Design review of an antibody Fv against a Peribacillus DUF1871 family protein

The binder covers an acidic, largely helical surface of the DUF1871 family protein from Peribacillus, where glutamates lie among hydrophobic side chains and loops offer backbone groups for hydrogen bonding.

Target sequence: MAEDLYSQVQKLLENWDPFEVGADGYETEIAECMQAIYEVDSVEELSAKIINIYEFSFGEVIKIEDAKKIAAEILLLKEQSSCS

Starting design: VH: EVQLVESGAEVKKPGASVKVSCKASGYTSRKDFMHWVRQAPGQRLEWMGWILLNNGTTKYSQKFQDRVTITRDTSASTAYMELSSLRSEDTAIYYCARLPQTKTPSGRLKNGRYFAYWGQGTLVTVSS VL: QSALTQPASVSGSPGQSITISCTGTSSDIGRYNYVSWFQQHPGKAPKLMLYDVSKRPSGVSSRFSGSKSGNTASLTISGLQAEDEADYYCSSLISAMEFVFGGGTKLTVL

Predicted structure:
């Protein structure tokens, strides 16, 4: 079965695991990130939302460079999915 | 169990500032937020902002960002909300509130998305 | 700052069921499943009755239930009791990790 965008982003974020809580520990954050990717189009905007989402859950600030890296990967998946 | 105790009622004149304190007790992590919410007489609840107790980072609602300052003490057990340039419309009960924390299987705490714990409220009256 | 829309008042008789609506937009209730309901008696702080649309905290009666469809969330109270007479507020997470509240509904038990 072809993997949809949600499943691709879910796997990406579970593997990222920035707070070492395990792949199953980010259900809330992944759902919020999926909403965020439809609001914004840039690495800068998405990385800011990712930082806020994870900070709100875990009380820790992700380094901007790490957030930008994961945001860029997500936007690439989004672009590839729309070109199917 | 988290308990939140706020400072006592205040009476202020227009143009003054007020600083309300909120002391938390019970089992909490410093990686937690203290939120502030106000309620004018007969009016809806209004979210004002939060502070991350760990490092003092804040977020304010756009309505209050020019007049509100939220801080915490070095122990992170007490947070403060200061509202400046008071007007009669600022007469309200000011609440501190916190999100619940749950433990992930790895033992790390994770915040929810709802206000589980509320202070008793602090009445601030602004009158000439 | 936007607000969630609630009816100003609802009423019911002891033993009946009532439903209070809370209508937002695709940016809050329509986007997230983080709807909460608070009960507030005069002179008291709000008390959490439901969170995450339909979940009850420990100690809250199963008479309180919640649901959501599109941009509208609902609180249903079955088996109304005199003690249920209070103001009820909904809340939702919105974009930018901020919260918004409804205008409140006064429940009268007749």
């Amino acid at each position: 079965m072809a993997e949809d965008l949600y499943s691709q982003v879910q796997k990406l974020l579970e593997n990222w695991d920035p707070f070492e809580v395990g792949a199953d520990g980010y259900e809330t954050e992944i759902a919020e990130c999926m909403q965020a990717i439809y609001e914004v189009d840039s690495v800068e905007e998405l990385s800011a939302k990712i930082i806020n989402i994870y900070e709100f859950s875990f009380g820790e600030v992700i380094k901007i460079e790490d957030a930008k890296k994961i945001a860029a990967e997500i936007l690439l998946l989004k672009e590839q999915s729309s070109c199917s | 169990e988290v308990q939140l105790v706020e400072s006592g009622a205040e009476v202020k004149k227009p143009g003054a500032s007020v600083k309300v304190s909120c002391k938390a007790s019970g089992y909490t992590s410093r990686k937690d937020f203290m939120h502030w919410v106000r309620q004018a007489p007969g009016q809806r609840l209004e979210w004002m902002g939060w502070i991350l107790l760990n490092n003092g980072t804040t977020k304010y609602s756009q309505k209050f960002q020019d007049r509100v300052t939220i801080t915490r003490d070095t122990s992170a057990s007490t947070a403060y909300m200061e509202l400046s340039s008071l007007r009669s419309e600022d007469t309200a009960i000011y609440y501190c509130a916190r999100l619940p924390q749950t433990k992930t299987p790895s033992g790390r705490l994770k915040n929810g998305r709802y206000f589980a714990y509320w202070g008793q409220g602090t009445l601030v009256t602004v009158s000439s | 700052q936007s607000a969630l829309t609630q009816p100003a008042s609802v009423s019911g008789s002891p033993g009946q069921s009532i439903t209070i609506s809370c209508t937002g937009t695709s940016s809050d209730i329509g986007r997230y499943n983080y709807v909460s309901w608070f009960q507030q008696h005069p002179g008291k702080a709000p008390k959490l009755m439901l969170y995450d649309v339909s979940k009850r905290p420990s100690g809250v009666s199963s008479r309180f239930s919640g649901s959501k469809s599109g941009n509208t969330a609902s609180l249903t109270i079955s088996g109304l009791q005199a003690e249920d007479e209070a103001d009820y507020y909904c809340s939702s997470l919105i974009s930018a990790m901020e919260f918004v509240f409804g205008g409140g509904t006064k429940l009268t038990v007749l």

HC and LC mark the binder's heavy and light chains, each numbered sequentially. At the start, side chains from both gather around target Phe56, while HC CDR3 reaches target Phe19, Val21 and Gly25. Lysines and arginines pair with target Glu29, Glu32, Glu39 and Glu60. All structures are computed, and each outcome comes from comparing predicted interfaces, with nothing measured.

1. The binder bearing HC Lys31→Val is predicted to perform like the starting design, which remains the running best. In CDR1, lysine lies against target Gly59 and forms a salt bridge with target Glu60; valine keeps only the glycine contact. The bridge appears dispensable, although new contacts from HC Thr104 and Pro105 to target Asp24 may offset its loss.

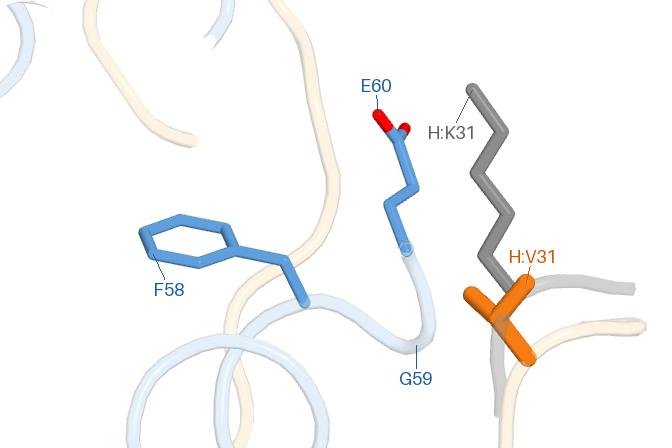
HC Lys31→Val beside target Phe58, Gly59 and Glu60, with the old side chain gray, the new one orange and target residues blue. The close-ups each come from a single predicted structure, whose polar contacts are dashed; some don't hold up in repeat predictions, and the text doesn't count them.

2. If HC Gln101→Val and HC Arg113→Lys are made, binding is likely to be poorer, so neither CDR3 substitution is kept. The glutamine has no stable contact, whereas the arginine pairs with target Glu32, rests on Phe56 and hydrogen bonds to Ser57. Lysine may be unable to replace that broad guanidinium group, but the variant cannot be placed reliably, and neither substitution is tested alone.

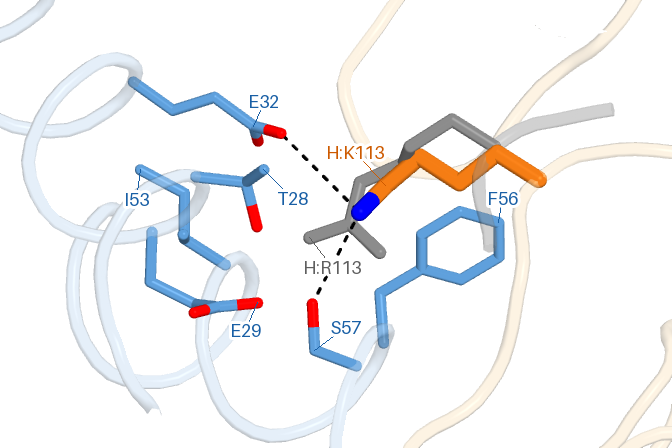
HC Arg113→Lys with nearby target residues, including Glu32, Phe56 and Ser57.

3. For LC Tyr32→Trp with LC Leu93→Ile, the model expects binding to hold, and the running best stands. In CDR1, the larger tryptophan retains tyrosine's contact with target Glu32 and adds Gln35. In CDR3, leucine grazes target Glu32 and Phe56, and isoleucine only Glu32. The extra aromatic surface brings no evident net benefit in this pairing.

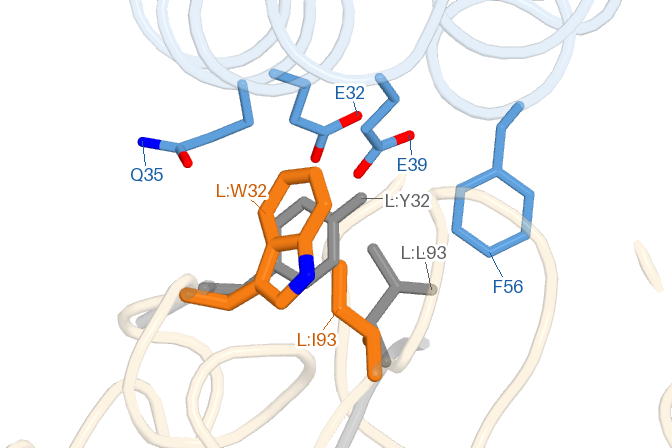
LC Tyr32→Trp and LC Leu93→Ile with target Glu32, Gln35, Glu39 and Phe56.

4. Benchmarked against the running best, the variant with HC Asp32→Gln and LC Leu93→Tyr ranks higher for predicted binding, and both are carried forward. Neither residue at HC 32 in CDR1 holds a contact, and tyrosine, like leucine, only brushes target Glu32 and Phe56. Elsewhere, HC Ser106 gains a hydrogen bond to the backbone of target Glu20 and LC Ala96 meets target Phe56, while some HC packing on target Glu55 and Phe56 disappears. Removing a negative charge may suit this acidic target, or tyrosine may resettle the loops; the step cannot separate these explanations.

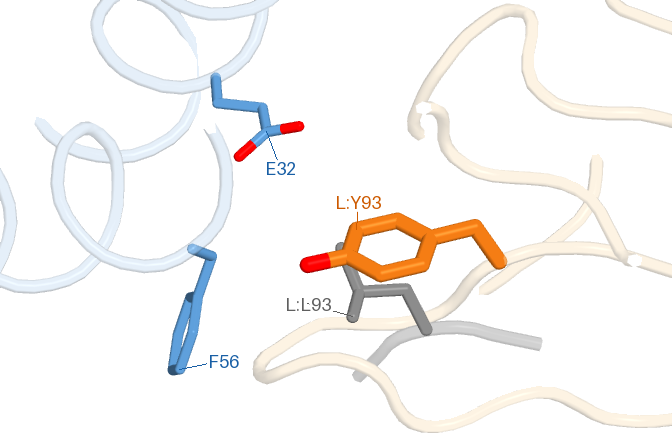
LC Leu93→Tyr with target Glu32 and Phe56.

5. The binder bearing LC Tyr93→His is predicted to underperform the running best, so tyrosine stays. Histidine sits against target Phe56, which tyrosine only skims, and HC Leu52 and Leu99 regain contacts. However, HC Trp50 leaves target Phe56, HC Thr104 leaves target Val21, and HC Ser106 loses its backbone bond. This position may matter through how it seats the surrounding loops.

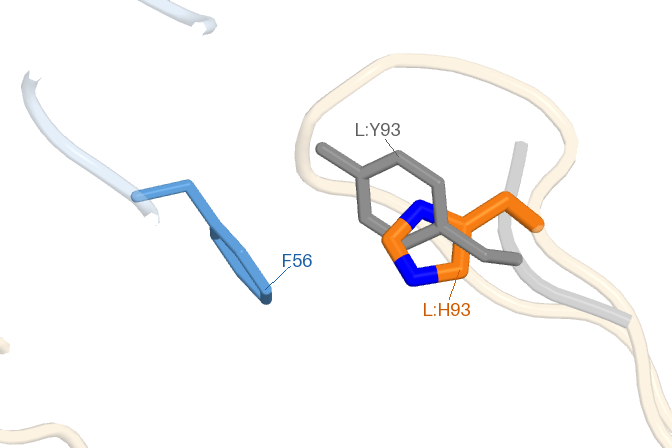
LC Tyr93→His beside target Phe56, with the earlier binder superimposed on the new pose.

6. If HC Thr104→Ile and HC Arg108→Lys are made, predicted binding is comparable, and neither is adopted. Both lie in CDR3. Isoleucine keeps threonine's contact with target Val21 and adds Phe58. Lysine preserves arginine's packing against target Phe19 and Val21 and its salt bridge to Glu60, but drops the hydrogen bond to the Phe19 backbone. HC Ser106 also loses its backbone bond, so added hydrophobic contact may be balancing lost polar contact.

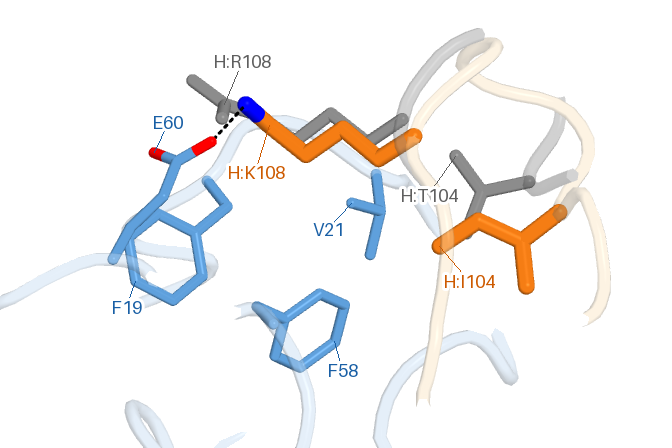
HC Thr104→Ile and HC Arg108→Lys with target Phe19, Val21, Phe58 and Glu60.

7. For HC His35→Leu with HC Thr104→Tyr, the model expects binding to rise, and both enter the running best. HC His35 in CDR1 has no persistent contact by this stage, nor does leucine. Tyrosine extends threonine's reach from target Val21 to Gly25, and HC Leu52 recovers target Glu55. Glycine leaves its backbone accessible to a flat ring, a plausible source of the gain, though the leucine may contribute indirectly.

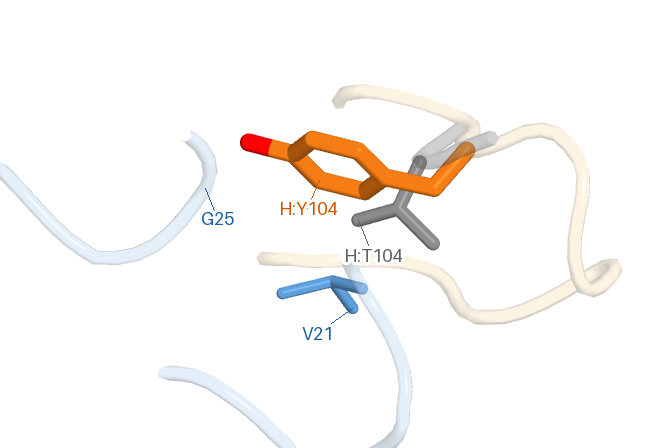
HC Thr104→Tyr with target Val21 and Gly25.

8. Against the running best, the variant with HC Arg108→Pro and LC Ala96→Ser ranks far lower for predicted binding and is set aside. Proline touches target Phe58 but gives up arginine's hold on target Phe19, Val21 and Glu60. In LC CDR3, serine trades alanine's contact with target Phe56 for a hydrogen bond to Gln10, outside the usual site, suggesting a shifted pose. Proline's missing charge and constrained backbone are likely causes, although serine's share is unknown.

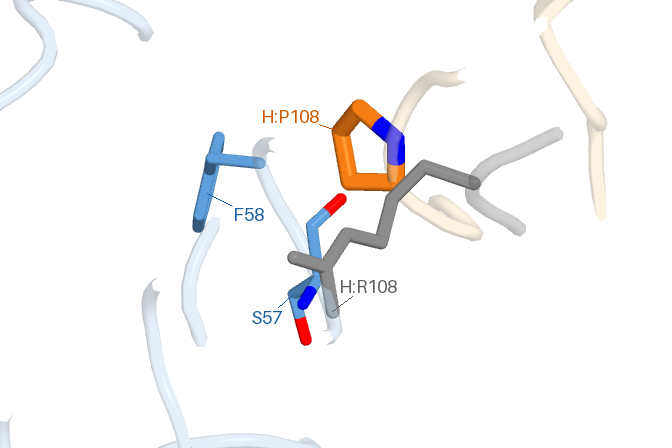
HC Arg108→Pro near target Ser57 and Phe58, with the earlier binder superimposed on the new pose.

9. The binder bearing HC Phe33→Met and HC Tyr104→Val is predicted to underperform the running best by a wide margin and is dropped. Methionine in CDR1 still meets target Phe56, as phenylalanine does. Valine keeps target Val21 but loses Gly25, and HC Arg108 slips off target Val21. New hydrogen bonds from HC CDR2 to target Glu55 do not compensate. Two aromatic rings go at once, and either loss could loosen the fit.

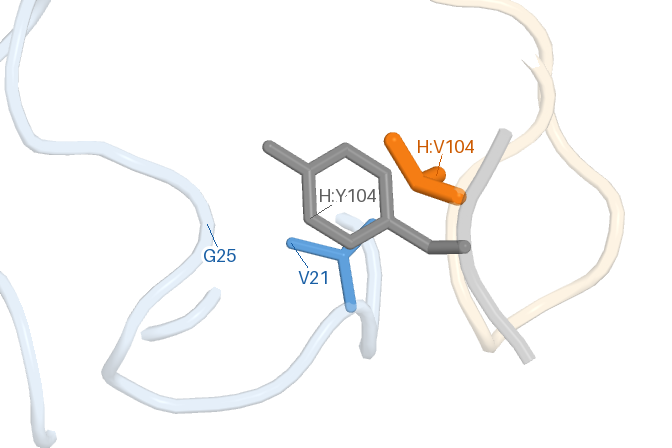
HC Tyr104→Val with target Val21 and Gly25.

10. If HC Tyr104→Trp and HC Lys110→Phe are made, binding is expected to be much poorer, so the running best is unchanged. The CDR3 lysine forms a salt bridge with target Glu29, bonds to the Gly25 backbone and lies along Ser57 and Phe58. Phenylalanine can supply neither polar interaction, and tryptophan may be too bulky where tyrosine covers target Val21 and Gly25. Both explanations are tentative because the model finds no dependable placement for this variant.

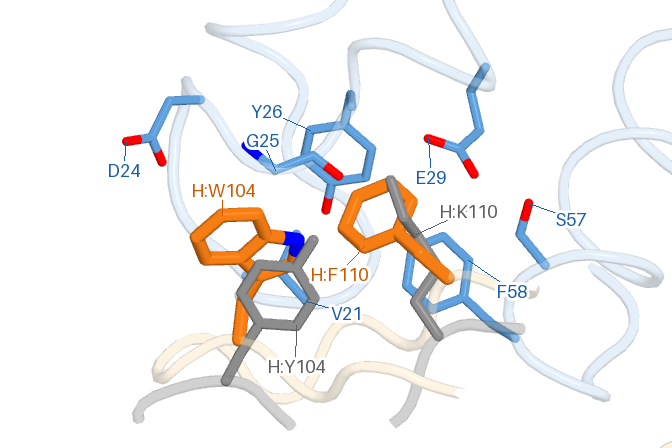
HC Tyr104→Trp and HC Lys110→Phe, overlaid on the earlier pose, near target Val21, Gly25, Glu29, Ser57 and Phe58.

11. For LC Ile94→Asn, the model expects binding to rise, and the substitution is kept. Neither side chain at this CDR3 position engages the target consistently. Elsewhere, HC Asn55 gains a hydrogen bond to target Glu55, LC Arg31 no longer sits near the like-charged target Lys49, and HC Arg113 loses contact with target Thr28. The benefit belongs to this substitution but appears indirect, perhaps through a small repositioning that eases repulsion.

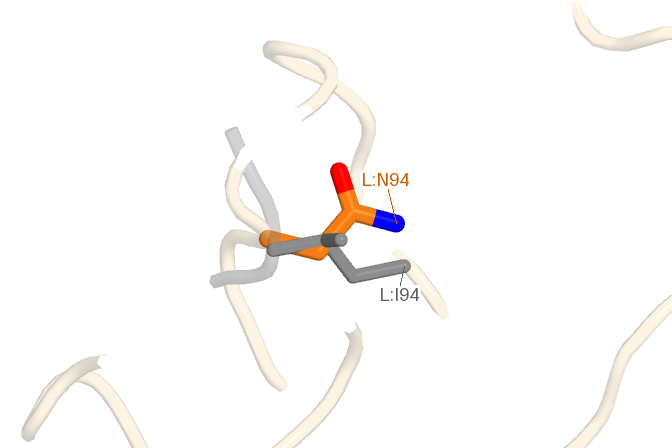
LC Ile94→Asn, with no target residue near enough to be drawn.

12. Benchmarked against the running best, the HC Phe33→Tyr variant ranks about equally for predicted binding, and phenylalanine stays. The ring remains against target Phe56, and tyrosine adds hydrogen bonds to the backbone of target Glu55 and Phe56. These may only repay the cost of taking its hydroxyl out of water.

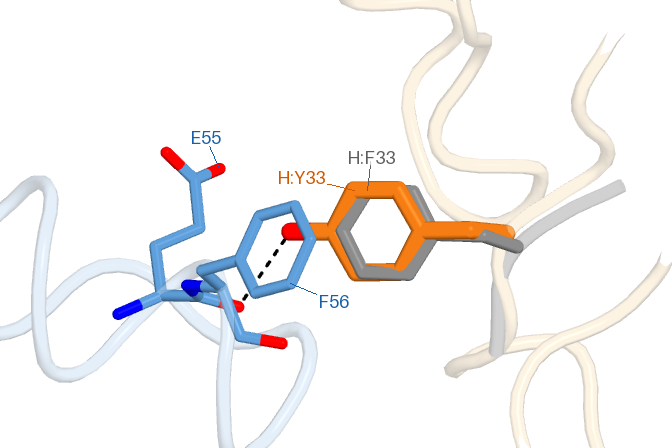
HC Phe33→Tyr with target Glu55 and Phe56.

13. The binder bearing HC Arg108→Lys and LC Tyr93→His is predicted to underperform the running best and is not retained. Lysine keeps target Val21 and the Glu60 salt bridge but loses Phe19 entirely. LC Tyr93 by now rests on target Phe56, whereas histidine merely grazes Glu32. Histidine is unfavorable alone in step 5, and lysine is tolerated within the pair in step 6, so histidine is the likelier cause, though both may contribute.

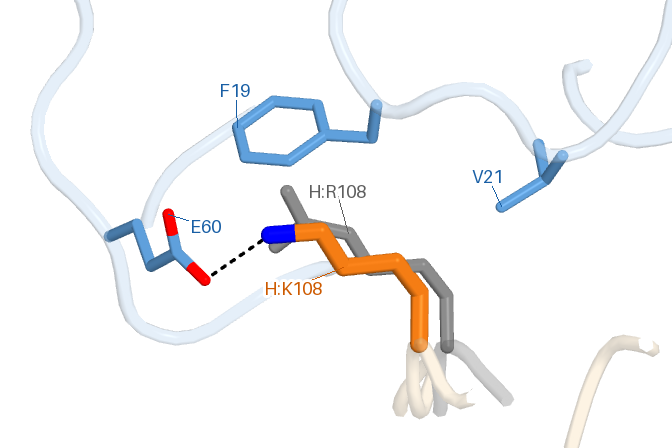
HC Arg108→Lys with target Phe19, Val21 and Glu60.

14. If HC Leu52→Lys and LC Tyr34→Phe are made, binding is expected to be poorer, and neither goes forward. In HC CDR2, lysine exchanges leucine's packing against target Glu55 and Gly59 for a salt bridge to Glu55. In LC CDR1, phenylalanine touches target Thr28 and Glu32 but lacks tyrosine's hydrogen bond to Glu32. HC Asn111 also loses a bond to the backbone of target Ser57. The new charge pair apparently cannot cover these losses.

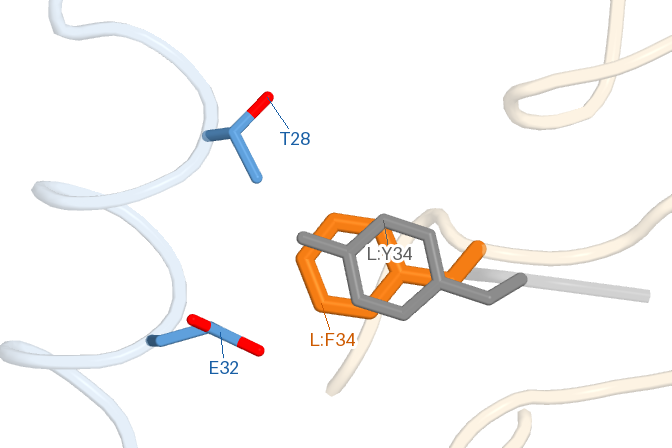
LC Tyr34→Phe with target Thr28 and Glu32.

15. For HC Lys31→Asn with HC Phe33→His, the model expects binding to hold, leaving the running best in place. Asparagine replaces the salt bridge to target Glu60 with a hydrogen bond, bonds to the Phe58 backbone and lies against Phe58 and Gly59. Histidine maintains phenylalanine's contact with target Phe56. As in step 1, the charge at HC 31 seems replaceable.

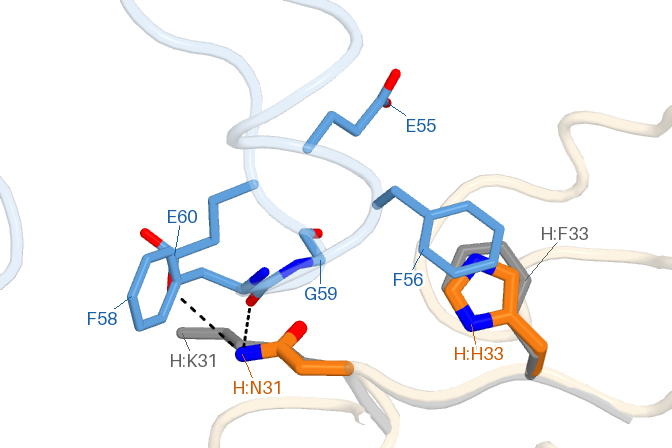
HC Lys31→Asn and HC Phe33→His with target Glu55, Phe56, Phe58, Gly59 and Glu60.

The overall best is the design from step 11, carrying HC Asp32→Gln, HC His35→Leu, HC Thr104→Tyr, LC Leu93→Tyr and LC Ile94→Asn. Its predicted binding is far better than that of the start, and its interface is modelled with confidence.

Final design: VH: EVQLVESGAEVKKPGASVKVSCKASGYTSRKQFMLWVRQAPGQRLEWMGWILLNNGTTKYSQKFQDRVTITRDTSASTAYMELSSLRSEDTAIYYCARLPQTKYPSGRLKNGRYFAYWGQGTLVTVSS VL: QSALTQPASVSGSPGQSITISCTGTSSDIGRYNYVSWFQQHPGKAPKLMLYDVSKRPSGVSSRFSGSKSGNTASLTISGLQAEDEADYYCSSYNSAMEFVFGGGTKLTVL

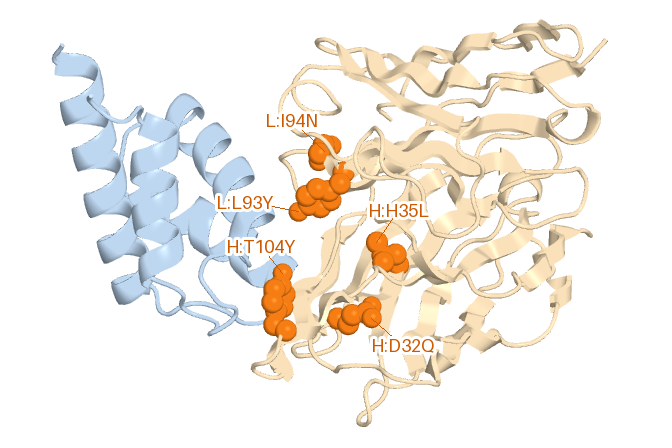
The final complex, with the target pale blue, the binder pale orange and side chains that differ from the start as orange spheres.

The predictions favor an aromatic and hydrophobic enclosure for target Phe56, built from HC Phe33, Trp50 and Leu99 with LC Tyr93, Met97 and Phe99. Tyrosine is preferred to histidine at LC 93, while HC 33 accepts other rings. At HC 104, tyrosine spanning target Val21 and Gly25 is the best supported choice, though it is never tested alone.

Around this core, the favored design pairs HC Arg108 with target Glu60, HC Lys110 with target Glu29, and HC Arg113 and the LC Tyr34 hydroxyl with target Glu32. These long basic side chains also pack and hydrogen bond, which may explain why they seem to matter more than HC Lys31. Away from direct contact, the predictions favor asparagine at LC 94 and possibly a neutral residue at HC 32.

The changes to avoid are those in the variants with the largest predicted losses, each seen only within a pair: proline at HC 108 with serine at LC 96, methionine at HC 33 with valine at HC 104, and tryptophan at HC 104 with phenylalanine at HC 110. An added hydrogen bond or salt bridge does not by itself promise better predicted binding, especially when existing contacts are given up for it.